Editing a nanobody against an MJ0042 family finger-like domain-containing protein

The target was an MJ0042 family finger-like domain-containing protein from the Terrabacteria group.

Target sequence: MTVQQSDLKLDGNAIGGLLREIFTMEMTAAEGTCSSCGKVHAVGQVEVYMNAPGVVVRCPACGQVQMRIVKGGGRYWLDLSGIRCLEFSSE

Starting nanobody, numbered sequentially along its chain: QVQLQESGGGLVQAGGSLRLSCAASGRTDSILIMAWFRQTPGKEREFVAAIELLLGHTLYADSVKGRLTISRGNAKNTVSLQMNVLKPDDTAVYYCAAITFDDSGINYYWGQGTQVTVSS

Backbone model:
Amino acid sequence: MTVQQSDLKLDGNAIGGLLREIFTMEMTAAEGTCSSCGKVHAVGQVEVYMNAPGVVVRCPACGQVQMRIVKGGGRYWLDLSGIRCLEFSSE
Amino acid sequence: QVQLQESGGGLVQAGGSLRLSCAASGRTDSILIMAWFRQTPGKEREFVAAIELLLGHTLYADSVKGRLTISRGNAKNTVSLQMNVLKPDDTAVYYCAAITFDDSGINYYWGQGTQVTVSS
């Protein structure tokens, strides 16, 4: 049986728990502005790929990478260069 | 390192219902997501539904929204797929999957599958 991990396209709800661990708050309703196209989407709406070595997040409008998350050695690596800004509630 | 056991498949008439279950065992602490996929002969495996285990967020393929419901089961590391208003197009082998994220990266684990057959 051969199934390619690249066939699995998820949305940001799939990483809600992971983001809760990283940011210590639920982030699926946070809004991100894409660095490439400038469109704003809730984190829950982004495209999520889980195909190694970690999590890749892409803009649902233009497809450019917004975030990468890698885990190792007791650390998280976050590349946030594809997000211009992230807006979320302080409450 | 994660073992998955599906149950609940069978033969059902169109319009009917079926409930699938999947239990994970082994090294389950790193499981982020449990999911259901399905496959018909001659086609690639397709995503059906997923649930993120910490917060309970669910995700569905467009083709099954409103008819299929994934939920966390009563037992730890168990998920179920409630399948309502079944159509002949839902006929497939249904596979449970677990997606883990730990220091080794992302890993996928698969069950052996359970057959669902929907007769017209």
């Amino acid at each position: 049986m051969t199934v390619q991990q690249s066939d699995l396209k998820l949305d940001g709800n799939a990483i809600g728990g992971l983001l809760r661990e990283i940011f210590t708050m639920e982030m699926t309703a946070a809004e991100g502005t894409c660095s490439s196209c400038g469109k704003v989407h809730a984190v829950g709406q982004v495209e999520v790929y889980m195909n190694a070595p970690g999590v890749v997040v892409r803009c649902p409008a233009c497809g450019q990478v917004q975030m990468r998350i890698v885990k190792g050695g007791g650390r998280y690596w976050l590349d946030l260069s594809g997000i211009r800004c992230l807006e979320f509630s302080s409450e | 390192q994660v073992q998955l056991q599906e149950s609940g498949g069978g033969l059902v008439q169109a319009g009917g219902s079926l409930r699938l279950s999947c239990a994970a065992s082994g090294r389950t602490d790193s499981i982020l997501i449990m999911a259901w996929f399905r496959q018909t002969p001659g086609k690639e495996r397709e995503f059906v539904a997923a649930i993120e285990l910490l917060l309970g967020h669910t995700l569905y393929a467009d083709s099954v929204k409103g008819r299929l419901t994934i939920s966390r089961g009563n037992a730890k590391n168990t998920v179920s797929l409630q399948m309502n208003v079944l159509k002949p197009d839902d006929t497939a082998v249904y596979y449970c999957a677990a997606i883990t994220f730990d220091d080794s990266g992302i890993n996928y684990y698969w069950g052996q599958g359970t057959q669902v057959t929907v007769s017209s």

Every structure here was modelled, and every gain or loss was a computed estimate rather than a measurement.

The first design made the edit Leu53→Trp in the binder's CDR2 and was predicted to boost binding. Neither side chain kept a steady contact with the target, although the binder's Leu32 now rested against target Met50. The larger ring may have helped indirectly by settling the neighboring loops. This design became the running best, carrying Trp53 forward.

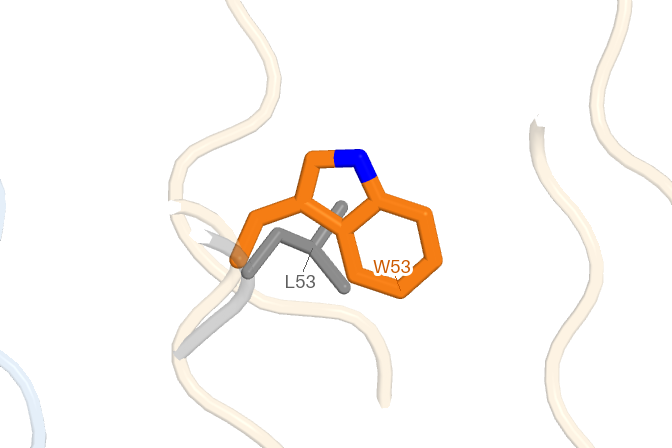
Leu53→Trp, with no target residue near enough to draw; in the close-ups, the old side chain is gray, the new one orange and target residues blue. The close-ups each come from a single predicted structure, whose polar contacts are dashed; a bond that most other predictions lack is treated as absent in the text.

Leu59→Glu, also in CDR2, was expected to reduce affinity sharply. The leucine had lain against target Leu10, Asp11 and Ala14, whereas the variant could not be placed reliably on the target. A carboxylate was probably a poor match for two nonpolar side chains and an aspartate of like charge.

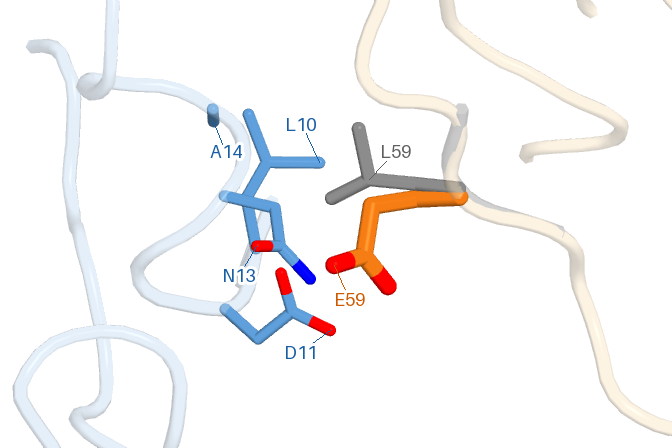
Leu59→Glu laid onto the earlier design's pose, with target Leu10, Asp11, Asn13 and Ala14.

Nearby in the same loop, His57→Asn came out far behind in the prediction. The histidine had leaned on Asn13 of the target's helix and hydrogen-bonded to target Glu26. The variant gave no dependable binding geometry to inspect, but the smaller, polar asparagine may have covered Asn13 too poorly.

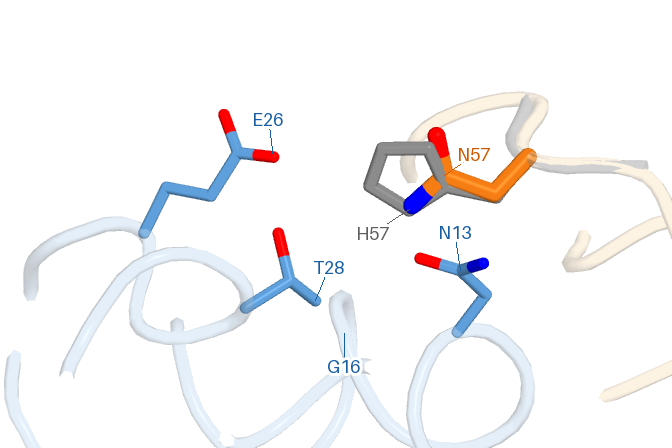
His57→Asn superimposed on the earlier design's pose, beside target Asn13, Gly16, Glu26 and Thr28.

The next design combined Asp102→Phe and Tyr108→Ser in CDR3, and the pair was predicted to be highly damaging. Asp102 had only grazed target Lys71, while Tyr108 had sat against target Gln5 and Leu8 and hydrogen-bonded to the backbone of target Met50. No trustworthy complex emerged. Losing the tyrosine ring was a plausible cause, but so was replacing a charge with an exposed nonpolar group.

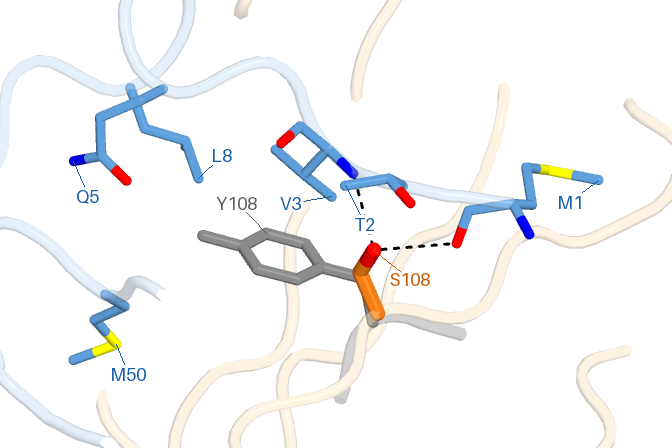
Tyr108→Ser, shown with target residues including Gln5, Leu8 and Met50.

In CDR1, Ile33→Trp was predicted to diminish binding greatly. The isoleucine had fitted against target Ala14 and Met50, between the helix and a strand. With tryptophan there, the nanobody's placement became uncertain, suggesting that the space could not accept so large a ring.

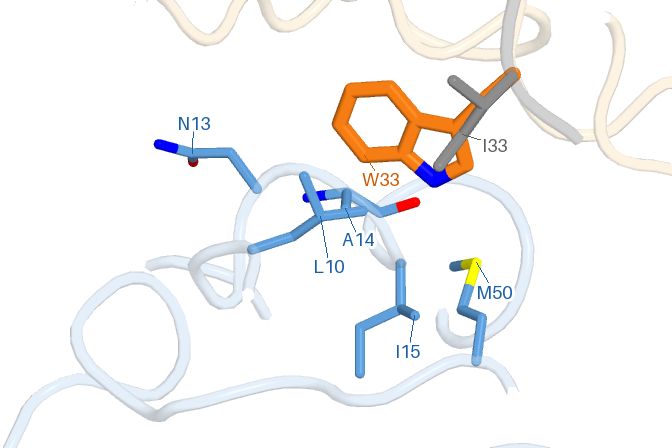
Ile33→Trp overlaid on the earlier design's pose, among target Leu10, Asn13, Ala14, Ile15 and Met50.

Asp102→Trp and Asp103→Ile, made together in CDR3, came out far behind in the prediction. Besides Asp102's faint contact with target Lys71, this stretch had been held by Asp103, which touched target Gly72 and hydrogen-bonded to the backbone of Gly73. The variant had no convincing docked arrangement. Two nonpolar residues probably suited this polar edge badly, and an isoleucine side chain could not form that hydrogen bond, but the edits' effects could not be separated.

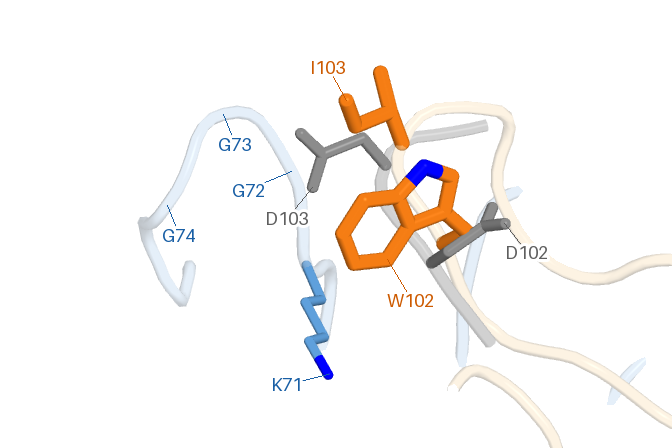
Asp102→Trp and Asp103→Ile, near target Lys71, Gly72, Gly73 and Gly74.

On its own, Tyr108→Gln in CDR3 was expected to reduce affinity substantially. Glutamine kept contact with target Gln5 and hydrogen-bonded to its backbone, but gave up the tyrosine's contact with target Leu8 and its bond to the Met50 backbone. The binder's Ile99 moved closer to target Met50, without making up the difference. A flexible amide seemed a poor substitute for an aromatic face against Leu8.

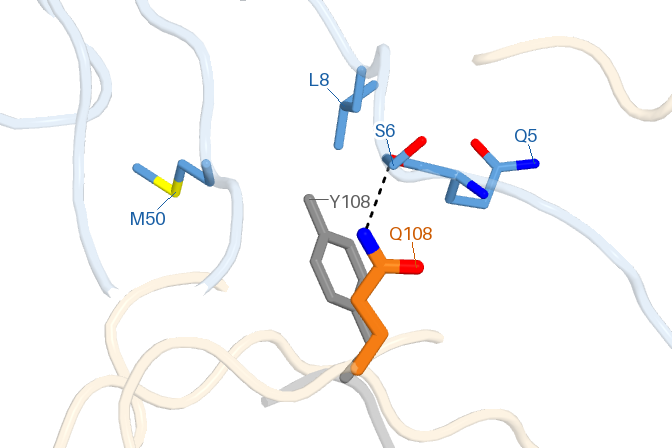
Tyr108→Gln, with target Gln5, Ser6, Leu8 and Met50.

Pairing Leu59→Asn in CDR2 with Gly105→Tyr in CDR3 was predicted to be very damaging. Asn59 still touched target Leu10 and formed hydrogen bonds to Asp11, but no longer reached Ala14. Gly105 had brushed target Pro53, while the tyrosine found no lasting partner. CDR3 also rearranged: the binder's Ser104 bonded to the backbone of target Lys71, and Asp103 let go of target Gly72 and Gly73. Either edit could have been responsible, and the added hydrogen bonds did not rescue the design.

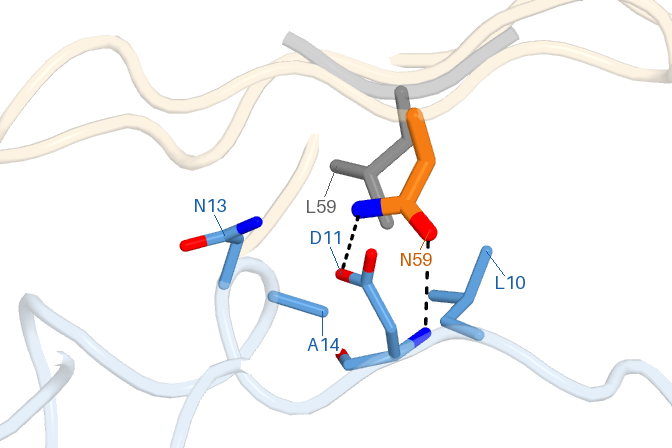
Leu59→Asn, alongside target Leu10, Asp11, Asn13 and Ala14.

The CDR3 edit Ile99→Thr was predicted to diminish binding severely. In the running best, Ile99 had only skimmed target Leu8 and Met50. Threonine hydrogen-bonded to target Gln5 instead, and the binder's framework residues Phe37 and Arg45 picked up target Gln5 and Met1, respectively. However, the binder's Ile33 lost target Ala14, and its Leu59 lost both Leu10 and Ala14. The polar substitution appeared to shift the interface toward the target's N-terminus at the expense of nonpolar contacts around the helix.

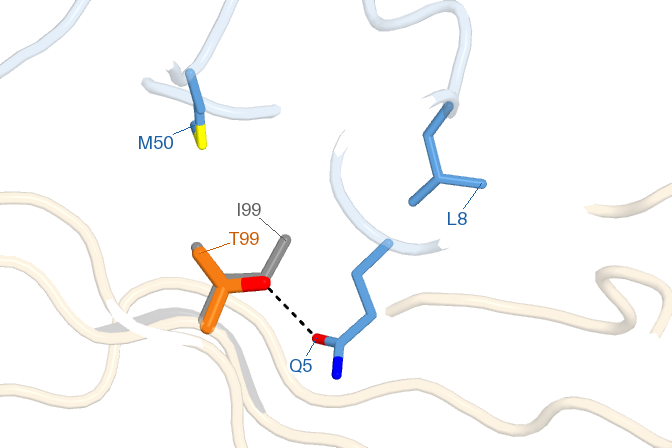
Ile99→Thr, near target Gln5, Leu8 and Met50.

A design with Leu32→Trp in CDR1 came out far behind in the prediction. Where leucine had touched only target Met50, tryptophan also reached Ala14, Ile15 and Val55 and hydrogen-bonded to the Ala14 backbone. Elsewhere, the binder's Ile33 lost target Ala14, Phe101 lost target Ile69, and Tyr108 lost its bond to target Met50. The ring seemed to gain its own contacts by prying other residues out of place.

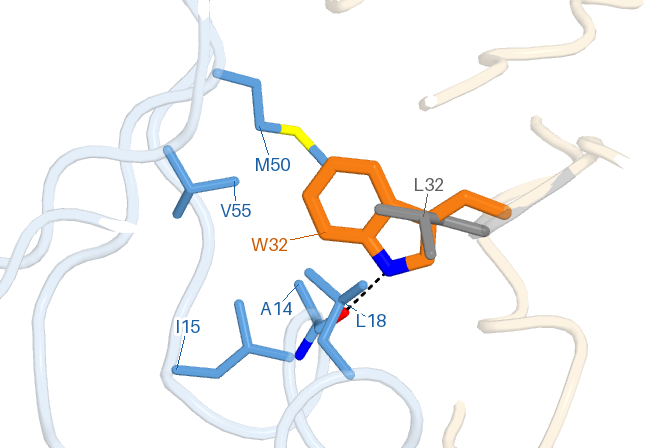
Leu32→Trp, surrounded by target Ala14, Ile15, Leu18, Met50 and Val55.

Gly105→Met, made alone in CDR3, was expected to reduce affinity greatly. Glycine's slight contact with target Pro53 disappeared, and methionine made no stable replacement. As in the design containing Tyr105, the binder's Ser104 bonded to the backbone of target Lys71 while Asp103 left target Gly72. The repeated shift suggested that the loop relied on glycine's small size or backbone freedom.

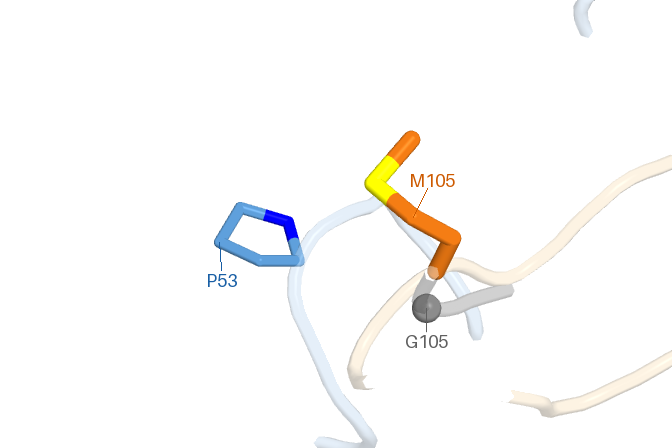
Gly105→Met, beside target Pro53.

Back in CDR1, Ile33→Ala was predicted to be damaging, though less so than the tryptophan at this position. Alanine no longer reached target Ala14 or Met50, and a new contact between the binder's Leu32 and target Leu18 did not compensate. With both a larger and a smaller residue falling behind, the site appeared to need a medium-sized nonpolar side chain.

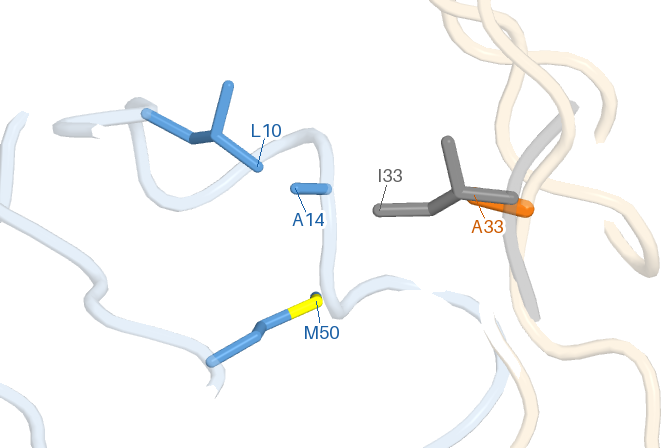
Ile33→Ala, with target Leu10, Ala14 and Met50.

His57→Leu in CDR2 was expected to enhance affinity. Leucine retained the contact with target Asn13 and gave up the hydrogen bond to Glu26, while the backbone of the binder's Thr58 gained a bond to Asn13. The Glu26 bond was therefore dispensable in the model, and its loss alone was unlikely to explain the earlier asparagine result. A nonpolar side chain may simply have seated this part of CDR2 better against the helix. This design became the running best, with Trp53 and Leu57.

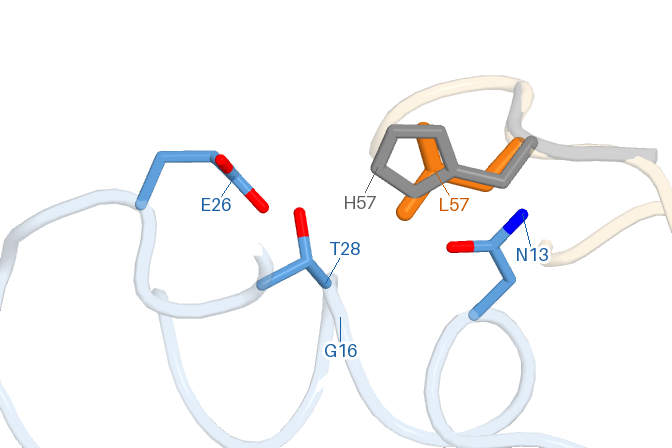
His57→Leu, next to target Asn13, Gly16, Glu26 and Thr28.

The single CDR3 edit Asp102→Tyr was predicted to diminish binding sharply. Tyrosine, like aspartate, made only glancing contact with target Lys71, but the neighboring Asp103 lost its hydrogen bond to the backbone of target Gly73. The aspartate may have supported the loop's shape or offered a favorable charge near the lysine. This also suggested that the aromatic residues at position 102 had contributed to the earlier paired losses.

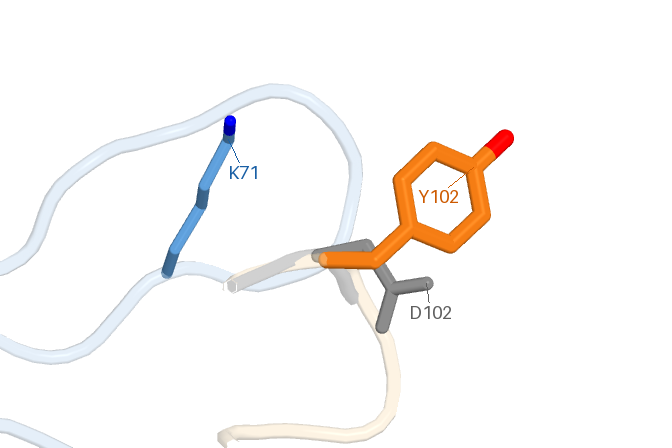
Asp102→Tyr, close to target Lys71.

Leu59→Met in CDR2 and Tyr108→Phe in CDR3 together came out ahead in the prediction. In the running best, Leu59 had touched target Leu10, Asp11, Asn13 and Ala14, and methionine kept all but Asp11. Phenylalanine stayed against target Gln5 and Leu8, without the tyrosine's hydrogen bond to the Met50 backbone. Both edits preserved nonpolar contact, and the ring at 108 seemed to matter more than its hydroxyl, although neither edit could be credited separately. Met59 and Phe108 joined Trp53 and Leu57 in the new running best.

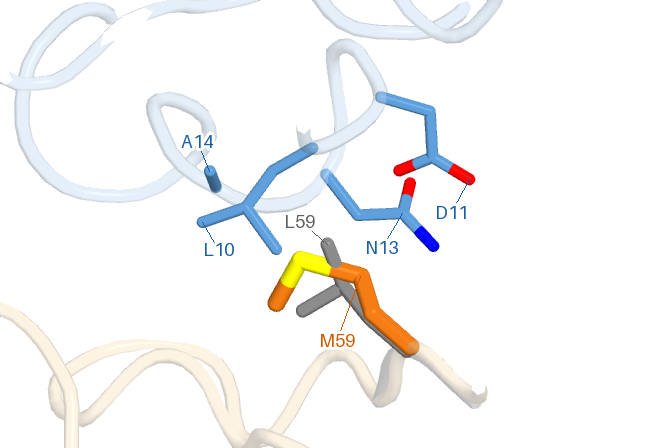
Leu59→Met, with target Leu10, Asp11, Asn13 and Ala14.

Glu52→Pro in CDR2 was predicted to be strongly damaging. The glutamate had lain against target Ala14 and hydrogen-bonded to the backbone of Gly17 in the helix, whereas the variant yielded no reliable complex. Proline could not supply that bond, and its rigid ring may also have distorted the start of CDR2.

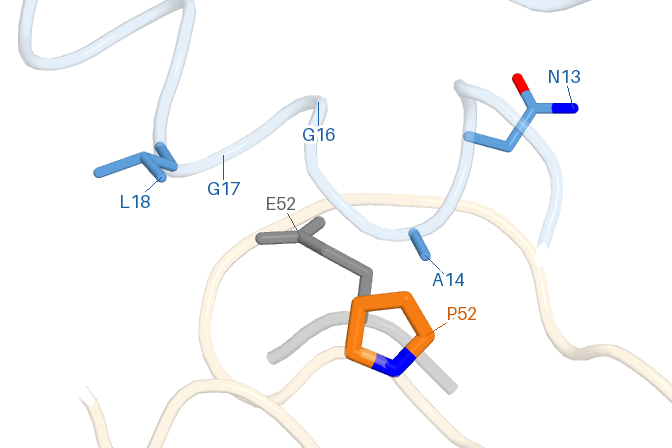
Glu52→Pro, facing target Asn13, Ala14, Gly16, Gly17 and Leu18.

Leu57→Asp, in the same loop, was expected to reduce affinity considerably. Leucine had covered target Asn13, and with aspartate the model could not settle on a binding position. As with asparagine, a short polar side chain probably made a poor cover, and the negative charge may also have been repelled by nearby target Glu26.

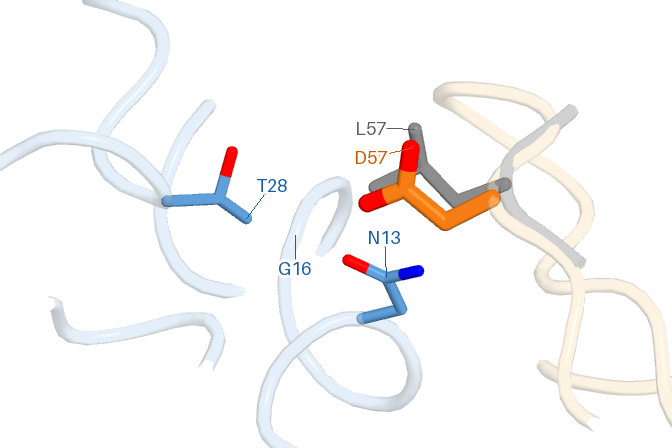
Leu57→Asp placed on the earlier design's pose, with target Asn13, Gly16 and Thr28.

The best design overall carried Leu53→Trp, His57→Leu, Leu59→Met and Tyr108→Phe. It came out far ahead of the starting nanobody in the prediction, and its interface was modelled with confidence.

Final sequence: QVQLQESGGGLVQAGGSLRLSCAASGRTDSILIMAWFRQTPGKEREFVAAIEWLLGLTMYADSVKGRLTISRGNAKNTVSLQMNVLKPDDTAVYYCAAITFDDSGINFYWGQGTQVTVSS

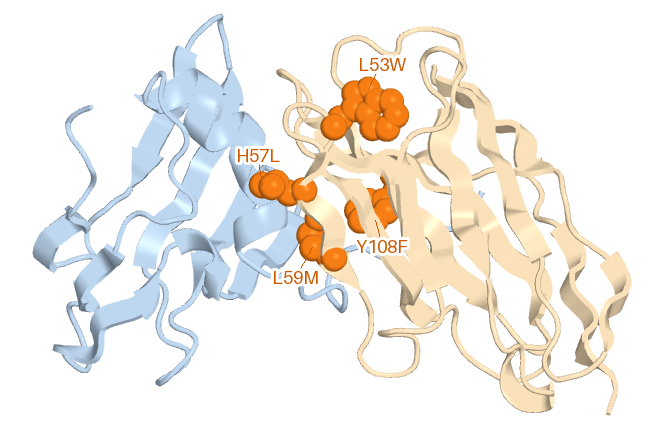
The whole final complex, with the target in pale blue, the binder in pale orange and the side chains that differ from the start as orange spheres.

For this target, the predictions favored well-fitted nonpolar contacts around the helix and Met50. On the binder, that meant leucine at 32 against target Met50, isoleucine at 33 against Ala14, leucine at 57 against Asn13, and methionine or leucine at 59 against Leu10 and Ala14. They also favored an aromatic ring at 108 over target Gln5 and Leu8, isoleucine at 99, and tryptophan at 53, whose benefit seemed indirect. The polar residues worth keeping were Glu52 and Asp103, bonded to the backbones of target Gly17 and Gly73, along with Asp102.

Other parts of the interface were never edited, so their preferences remained untested. The binder's Phe101 lay among target Leu18, Val55, Ile69 and their neighbors, and Ile106 sat against target Met50, Asn51 and Gly54. Leu54 and Leu55 covered the target's helix glycines, while framework Phe37, Phe47 and Trp110 met its N-terminal stretch.

The predictions disfavored tryptophan at binder positions 32 and 33, alanine at 33, short polar residues at 57, an acid at 59, and polar replacements at 99 and 108. They also argued against proline at 52, aromatics at 102 and bulky replacements for Gly105. In these models, an extra hydrogen bond or a larger side chain did not pay off when it displaced contacts that already fitted.